# Designing an antibody against an ASCH domain protein

The target was an ASCH domain-containing protein from Candidatus Giovannonibacteria.

Target sequence: MGGGEIELISNNWFNKIAMDHIAIMRKSWGLTDKILSGEKKIESRWYSAKFSPWDKIKKGDMVYFKNSGELVRIKSKVRRVVQFAGLNPKKVKEILYKYGKADGIENNKLSKFYARFKNKKYCILIFFRKSCRDKAV

Starting antibody Fv, numbered sequentially along each chain: VH: QVQLVESGGGVVQPGRSLRLSCASSGFDFDFYDMHWVRQPPGKGLEWVAFISNNGSEKYYSDSVKGRFTISRDNSKNTVYLQMNSLRAEDTALYYCAREGGPYLPDVGLAYWGQGTLVTVSS VL: EIVLTQSPSSLSASVQDRVTITCRASQVINDDLAWFQQKPGKAPKLLIYAADKLESGVPSRFRGSGSGTDFTLTISSLQPEDFATYYCQQDDSYPWTFGGGTKVDIK

Backbone model:
Amino acid sequence: MGGGEIELISNNWFNKIAMDHIAIMRKSWGLTDKILSGEKKIESRWYSAKFSPWDKIKKGDMVYFKNSGELVRIKSKVRRVVQFAGLNPKKVKEILYKYGKADGIENNKLSKFYARFKNKKYCILIFFRKSCRDKAV
Amino acid sequence: QVQLVESGGGVVQPGRSLRLSCASSGFDFDFYDMHWVRQPPGKGLEWVAFISNNGSEKYYSDSVKGRFTISRDNSKNTVYLQMNSLRAEDTALYYCAREGGPYLPDVGLAYWGQGTLVTVSS
Amino acid sequence: EIVLTQSPSSLSASVQDRVTITCRASQVINDDLAWFQQKPGKAPKLLIYAADKLESGVPSRFRGSGSGTDFTLTISSLQPEDFATYYCQQDDSYPWTFGGGTKVDIK
């Protein structure tokens, strides 16, 4: 679920290898623990414009998750990326209600996240499968 | 009731072009990545092409790169395969396939059409 | 590209036999392997994804195992409807690739 920015960390090696990304999460949303438990299988990010990692995050990349102000705790391999542009509030609601559970959103909080994202124009859904605790960085 | 229906196959001479279509129904088409997979008569399966849900990303097998173009029209729930400079080895049954469900990262190619036959011969 | 080598290319077996098919990848693909069943004149049917996850509606006699480069499909008690050709397929990286297939025939 997408409360923060994802930053691109390139590996600088020639003949390009998978890119690394850092997903910064809101601690109060409690979603990093759901990634570790396997409850959360999708990370959604919502934007008003085409910001990183739009068109840059791909299958095979690594995403490192951290709560804001904390060390990186979790790494996951990207298995699928789904991107939406030209969103309107109806489409935002469709995406949130379809993917909300897999994104780690409790049913009683879906309307809160809808209100937060209803005017966003871009959404990235990042599907990951093999999440594991990473070394503290 | 996911349905994928391929069309546009036929017999063509080498060097000619052909366009395949895959009409879909029963699911939110613009949520899903789509694939083409082919099977020459009596032979194994060969992956051909990929297109992301919004069309921004495409990949091709080396055997078709530069000759085939995958595209989609989300307003018509249809994916296309434009096949140029056809060769005898492109003779195959061409399947359209959808990647699996929304809650799992990668279920793979769970839904397939019936295929459309392309025969390239003189 | 990643080459998948299936073994054997064909086998004969009787109803209720235990059947084992192997798939070896030319490089590490972790658990990014699927198994398909195909009967003549029909589209492939997904059996196993992510190396060991059973697709919905597939009988529990089918089991996938392995990781890294070496993978196995096991049918614990072969049934008459299981005579088909089986393909492994990697989805670790593009281009995606299939194995050459294993035909399972009635003895």
């Amino acid at each position: 679920m997408g409360g923060g920015e994802i930053e691109l960390i390139s590996n600088n090696w020639f003949n390009k290898i998978a890119m690394d990304h850092i997903a910064i999460m809101r601690k109060s949303w409690g979603l990093t623990d759901k990634i570790l438990s396997g409850e959360k299988k999708i990370e959604s990010r919502w934007y008003s414009a085409k910001f990183s990692p739009w068109d840059k995050i791909k299958k095979g990349d690594m995403v490192y998750f951290k709560n804001s102000g904390e060390l990186v705790r979790i790494k996951s391999k990207v298995r699928r990326v789904v991107q939406f542009a030209g969103l309107n509030p109806k489409k935002v609601k469709e995406i949130l209600y379809k993917y909300g559970k897999a994104d780690g959103i409790e049913n009683n909080k879906l309307s809160k996240f809808y209100a937060r994202f209803k005017n966003k124009k871009y959404c990235i859904l990042i599907f990951f499968r093999k999440s594991c605790r990473d070394k503290a960085v | 009731q996911v349905q994928l229906v391929e069309s546009g196959g036929g017999v063509v001479q080498p060097g000619r072009s052909l366009r395949l279509s895959c009409a879909s129904s029963g699911f939110d088409f613009d949520f899903y990545d789509m694939h083409w997979v082919r099977q020459p008569p009596g032979k194994g399966l060969e992956w051909v092409a990929f297109i992301s849900n919004n069309g921004s990303e495409k990949y091709y097998s080396d055997s078709v790169k530069g000759r085939f173009t995958i595209s989609r029209d989300n307003s018509k729930n249809t994916v296309y395969l434009q096949m140029n400079s056809l060769r005898a080895e492109d003779t195959a049954l061409y399947y359209c396939a959808r990647e699996g469900g929304p809650y799992l990262p990668d279920v793979g190619l769970a839904y397939w059409g019936q295929g459309t036959l392309v025969t390239v011969s003189s | 590209e990643i080459v998948l080598t299936q073994s054997p290319s064909s086998l004969s077996a009787s109803v209720q036999d235990r059947v084992t098919i192997t798939c070896r990848a030319s490089q590490v693909i972790n658990d990014d392997l699927a198994w398909f069943q195909q009967k003549p004149g029909k589209a492939p049917k997904l059996l196993i994804y992510a190396a060991d996850k059973l697709e919905s509606g597939v009988p529990s006699r089918f089991r996938g195992s392995g990781s890294g480069t070496d993978f196995t499909l096991t049918i614990s008690s072969l049934q008459p409807e299981d005579f088909a050709t089986y393909y492994c397929q990697q989805d670790d990286s593009y281009p995606w690739t299939f194995g050459g297939g294993t035909k399972v025939d009635i003895k």

All structures and binding effects here were computed, not measured.

## The strand around target R79 and R80

The first round changed heavy D to H at position 33 and heavy L to S at position 104. D33 had formed a salt bridge with target R80, while L104 grazed target K41. The mutant's predicted binding was greatly enhanced, making it the baseline. H33 packed against target R80 and V82 and hydrogen-bonded to the V81 backbone, while S104 only brushed R80. A ring offering both packing and a hydrogen bond may suit this strand better than charge alone.

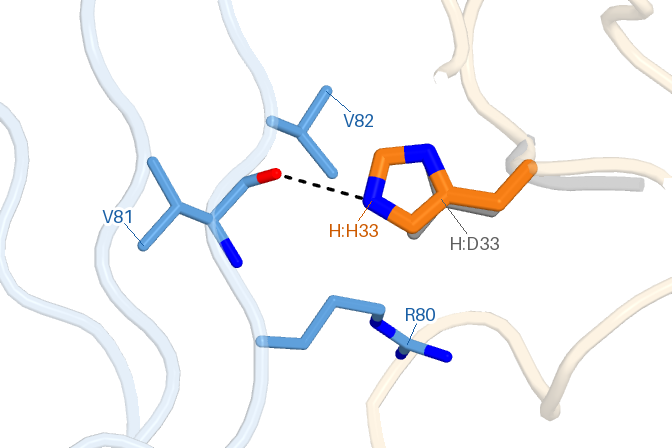
Heavy D to H at position 33 beside target R80, V81 and V82, with the old side chain gray, the new one orange and target residues blue. Throughout, dashed lines are the polar contacts of just the one model drawn; the text follows the consensus of the predictions, so the two can differ.

Next we looked at heavy D to T at position 28 and light D to Q at position 32, previously salt-bridged to target K98 and R79 respectively. The prediction called for stronger binding, and both were kept. T28 skimmed target K91 and E94, Q32 rested against R79, and light D92 regained a bridge to target K77. Apparently neither original charge pair was essential.

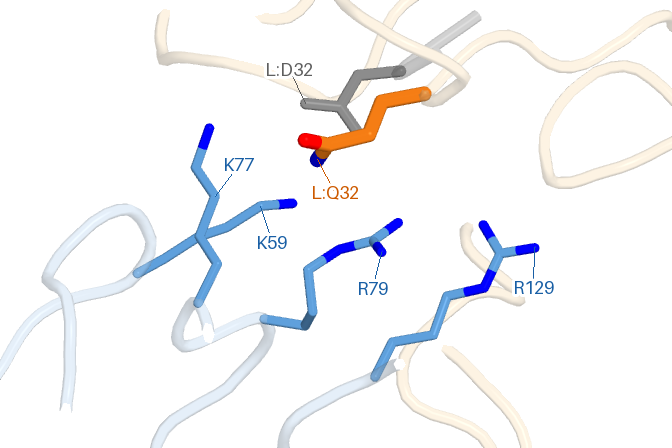
Light D to Q at position 32, with target K59, K77, R79 and R129.

Then came heavy P to Y at position 105 and light D to Q at position 92. P105 had lain against target R79 and F127, and D92 had bridged to K77. For predicted binding, the pair was very harmful. No reliable pose emerged, so contacts could not explain the loss.

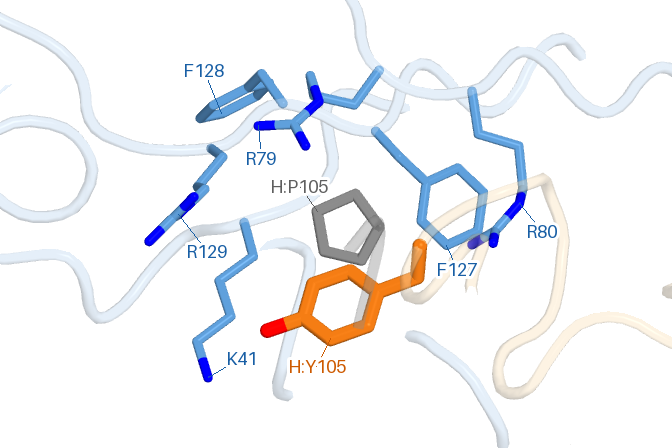
Heavy P to Y at position 105, overlaid on the baseline pose near target R79, R80 and F127.

## The target helix and the neighboring heavy loops

Round four combined heavy F to N at position 31 with heavy P to S at position 105. F31 had nestled among target F84, E94, I95, K98 and Y99, and P105 against R79 and F127. This variant's predicted affinity fell far below the baseline, and it could not be placed with confidence. Both substitutions traded a nonpolar ring for a small polar group, plausibly sacrificing packing.

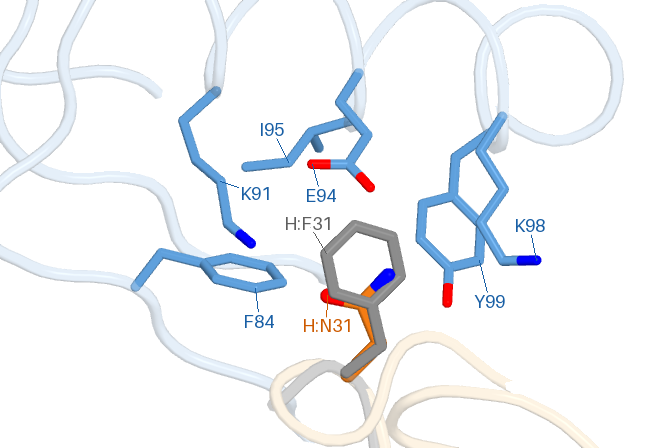
Heavy F to N at position 31, overlaid on the baseline pose among target F84, I95, K98 and Y99.

We then logged heavy N to L at position 54 and heavy Y to M at position 103. N54 had hydrogen-bonded to the target Q83 backbone, and Y103 had leaned on target Y99. Predicted affinity worsened. L54 touched target W54, Q83, F84 and A85, but M103 found no stable partner. The pose shifted, and heavy F31 left target K98 and Y99. Leucine's extra packing may not have repaid the lost hydrogen bond.

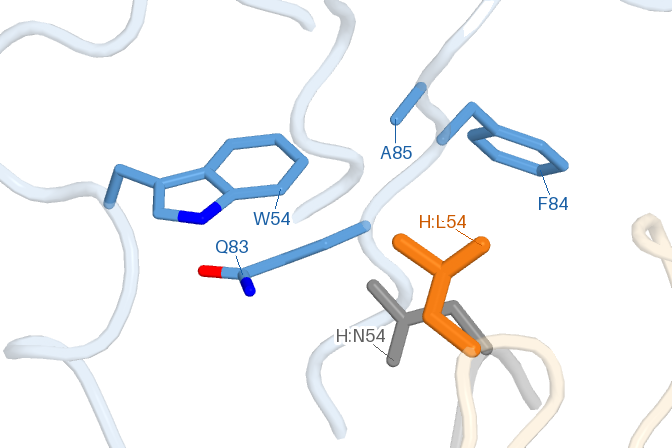
Heavy N to L at position 54, with target W54, Q83, F84 and A85.

The next mutant carried heavy N to Q at position 53 and, again, heavy P to S at position 105. N53 had touched target V82 and hydrogen-bonded to the Q83 backbone, while P105 met R79 and F127. Modelled binding was sharply diminished. Q53 kept the same contacts, whereas S105 merely grazed target R80, making the lost proline the likelier cause.

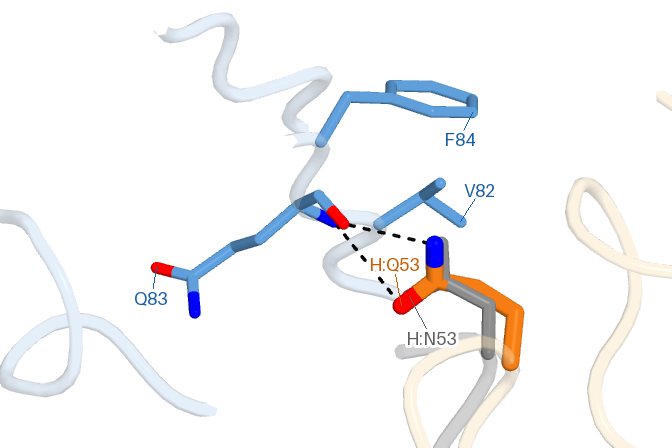
Heavy N to Q at position 53, with target V82, Q83 and F84.

## Heavy CDR3 and the light chain

Round seven examined heavy Y to T at position 103, which had contacted target Y99, and light W to Y at position 96, which had brushed target K59. The predicted call was enhanced binding, and both joined the baseline. T103 packed against target Y99 and A102, and Y96 hydrogen-bonded to K59. A compact side chain beside the helix and a hydroxyl facing lysine could each have helped.

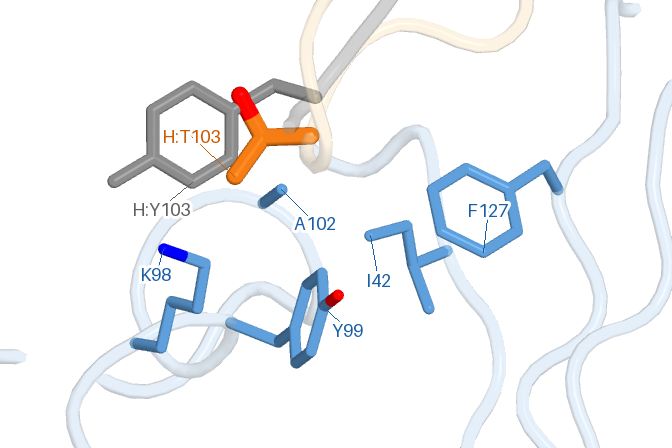
Heavy Y to T at position 103, with target K98, Y99 and A102.

Heavy E to R at position 99 came next, with light Q to W at position 32. E99 had formed a salt bridge with target R80, and Q32 had rested on R79. These substitutions badly hurt predicted binding and left no dependable pose. An arginine facing R80 probably turned attraction into repulsion, though the bulky tryptophan may have contributed.

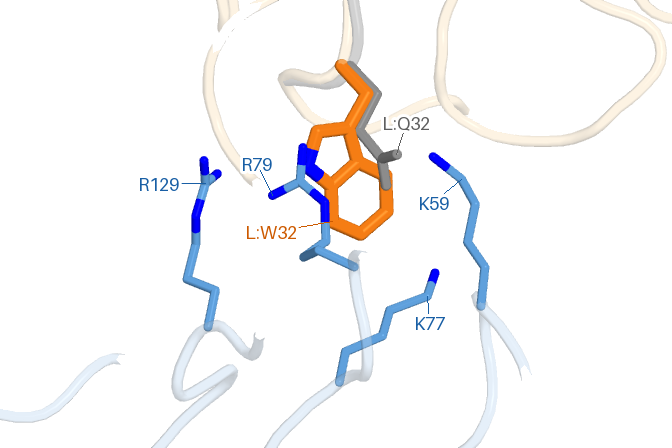
Light Q to W at position 32, overlaid on the baseline pose near target K59, K77, R79 and R129.

Round nine revisited heavy N to Q at position 53, which met target V82 and Q83, alongside light Q to F at position 32, which met R79. Computed affinity stayed about level, so the baseline stood. Q53 again preserved its contacts, and F32 lay against target R79 and R129. This tolerance of Q53 further implicated heavy S105 in round six.

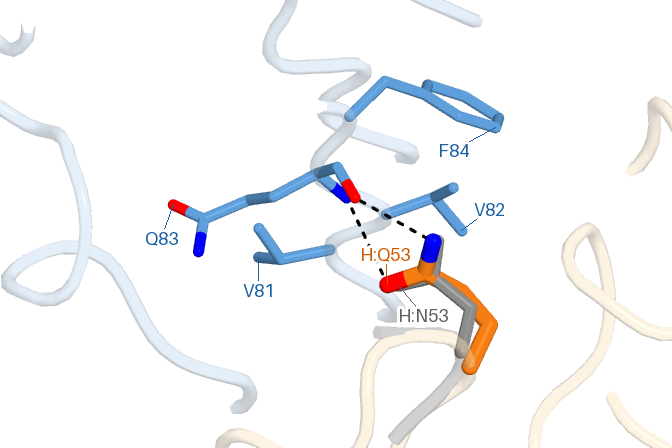
Heavy N to Q at position 53, with target V81, V82, Q83 and F84.

We logged heavy E to R at position 99 again, now with light D to N at position 91. E99 had paired with target R80, and the backbone of D91 had hydrogen-bonded to K59. Predicted affinity worsened greatly, with no trustworthy pose. The charge reversal was the shared suspect, although it was never tested alone.

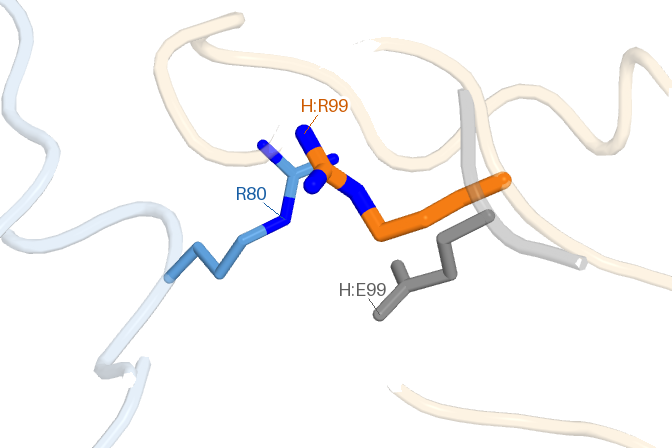
Heavy E to R at position 99, overlaid on the baseline pose beside target R80.

Another mutant paired heavy F to S at position 31 with heavy P to F at position 105. F31 had spanned target F84 and the helix from K91 to Y99, while P105 touched K41, R79, F127 and F128. Predicted binding dropped steeply. S31 reached the target R80 backbone region through a backbone hydrogen bond but lost the helix. F105 packed against target I42, A102 and F127, yet heavy E99 lost its bridge to R80. Proline may have been holding the loop in a shape that larger rings could not.

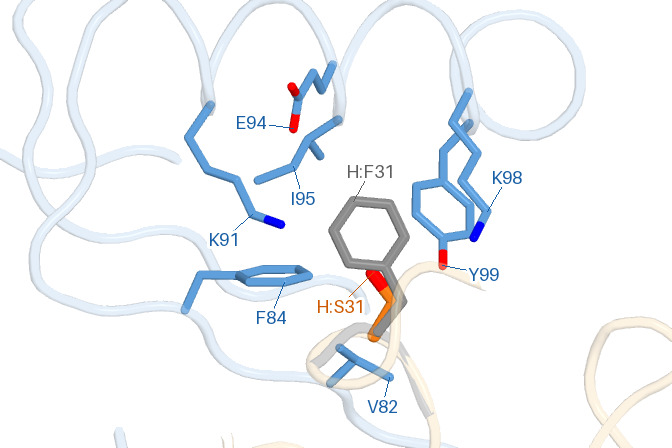
Heavy F to S at position 31, with target F84, K91, I95, K98 and Y99.

## The rim of the interface

Round twelve looked at heavy E to D at position 57, a salt-bridge partner of target K58, and heavy P to Y at position 102, which lay against target K98. The prediction showed little change, and neither was kept. D57 retained the bridge, while Y102 only skimmed target R80 and F127. This proline seemed replaceable.

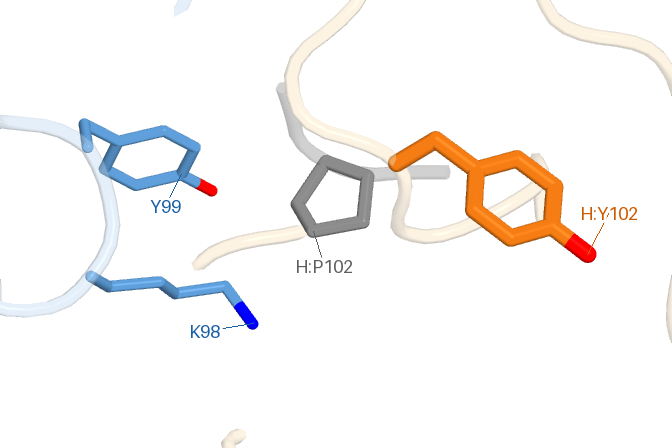
Heavy P to Y at position 102, with target K98 and Y99.

Next were heavy P to S at position 102 and light N to D at position 30. P102 had packed against target K98, and N30 had grazed K77. The pair benefited predicted binding and became the baseline. S102 made a backbone hydrogen bond to K98, D30 formed a salt bridge with K77, and heavy E99 and P105 gained contacts with target R80. The added charge pair, a freer backbone, or both may explain the gain.

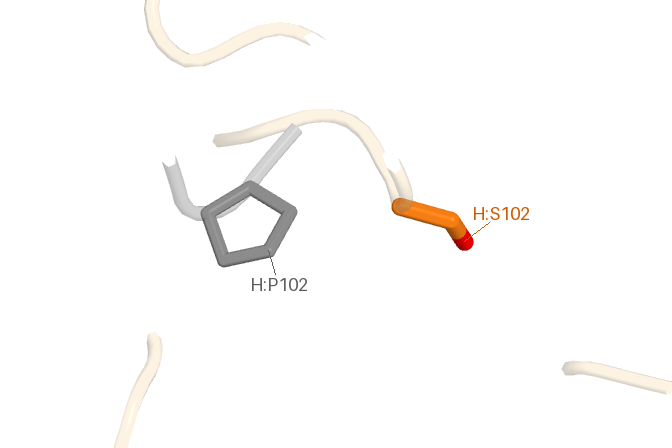
Heavy P to S at position 102, with the earlier binder overlaid on the new pose and no target residue close enough to draw.

Round fourteen changed heavy N to G at position 54 and heavy D to G at position 106. N54 had bonded to the target Q83 backbone, and D106 had bridged to K41 and R79. The variant's expected affinity fell. Neither glycine held a lasting contact, and heavy E99 lost target R80. Removing these polar anchors probably loosened both loops.

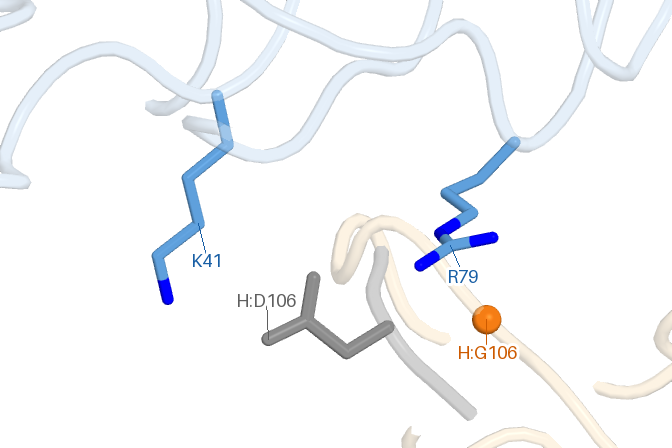
Heavy D to G at position 106, with target K41 and R79.

We next logged heavy F to Y at position 31, which sat against target F84 and the helix, and heavy E to Q at position 57, which bridged to K58. Predicted affinity was roughly maintained, leaving the baseline in place. Y31 still packed against target F84, I95, K98 and Y99, while Q57 lost the bridge. Keeping an aromatic ring appeared to matter more than keeping that charge.

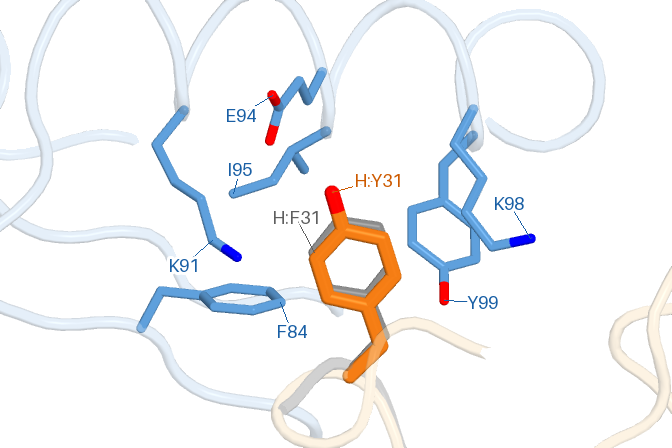
Heavy F to Y at position 31, with target F84, I95, K98 and Y99.

Round sixteen combined heavy F to S at position 31, at that same patch, with light D to W at position 30, which had paired with target K77. The mutant's modelled binding was greatly diminished. S31 touched only target F84, and W30 just brushed K77. Losing the helix packing and the salt bridge likely outweighed new bridges elsewhere on the light chain.

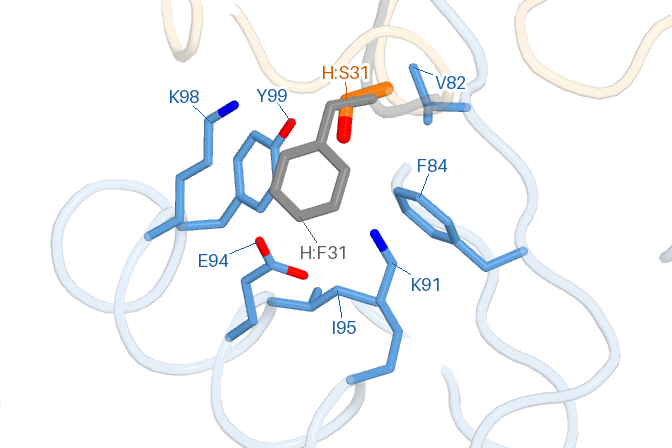
Heavy F to S at position 31, with target F84, K91, I95, K98 and Y99.

## What this target wants

The best design came from round thirteen and was predicted to bind far better than the start. It carried heavy T28, H33, S102, T103 and S104, plus light D30, Q32 and Y96.

Final sequence: VH: QVQLVESGGGVVQPGRSLRLSCASSGFTFDFYHMHWVRQPPGKGLEWVAFISNNGSEKYYSDSVKGRFTISRDNSKNTVYLQMNSLRAEDTALYYCAREGGSTSPDVGLAYWGQGTLVTVSS VL: EIVLTQSPSSLSASVQDRVTITCRASQVIDDQLAWFQQKPGKAPKLLIYAADKLESGVPSRFRGSGSGTDFTLTISSLQPEDFATYYCQQDDSYPYTFGGGTKVDIK

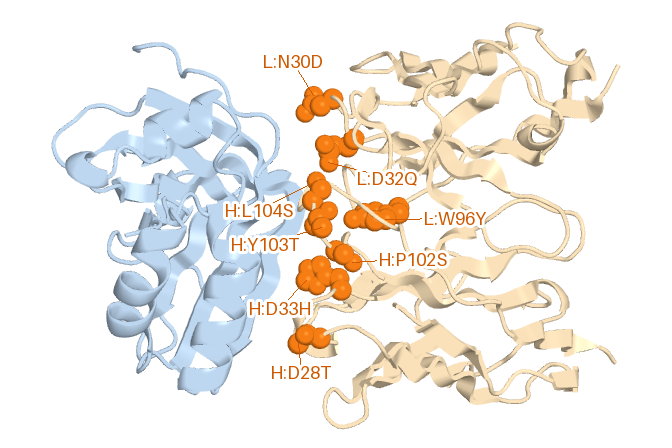
The final complex, with the target pale blue, the antibody pale orange and substituted side chains as orange spheres.

Substitutions always came in pairs, so individual preferences remain inferences. The predictions favored an aromatic ring at heavy 31 against target F84 and the helix, and proline at heavy 105 near target F127. Along the target's R80 to Q83 strand, they favored histidine at heavy 33 and hydrogen-bonding amides at heavy 53 and 54. Acids at heavy 99, heavy 106 and light 30 matched target R80, K41 and R79, and K77 respectively, while small polar residues suited heavy 102 to 104.

Not every salt bridge was needed, as heavy 28, heavy 57 and light 32 tolerated neutral residues. The predictions argued against shrinking heavy F31, replacing heavy P105, stripping away the polar anchors, or facing target R80 with another positive charge.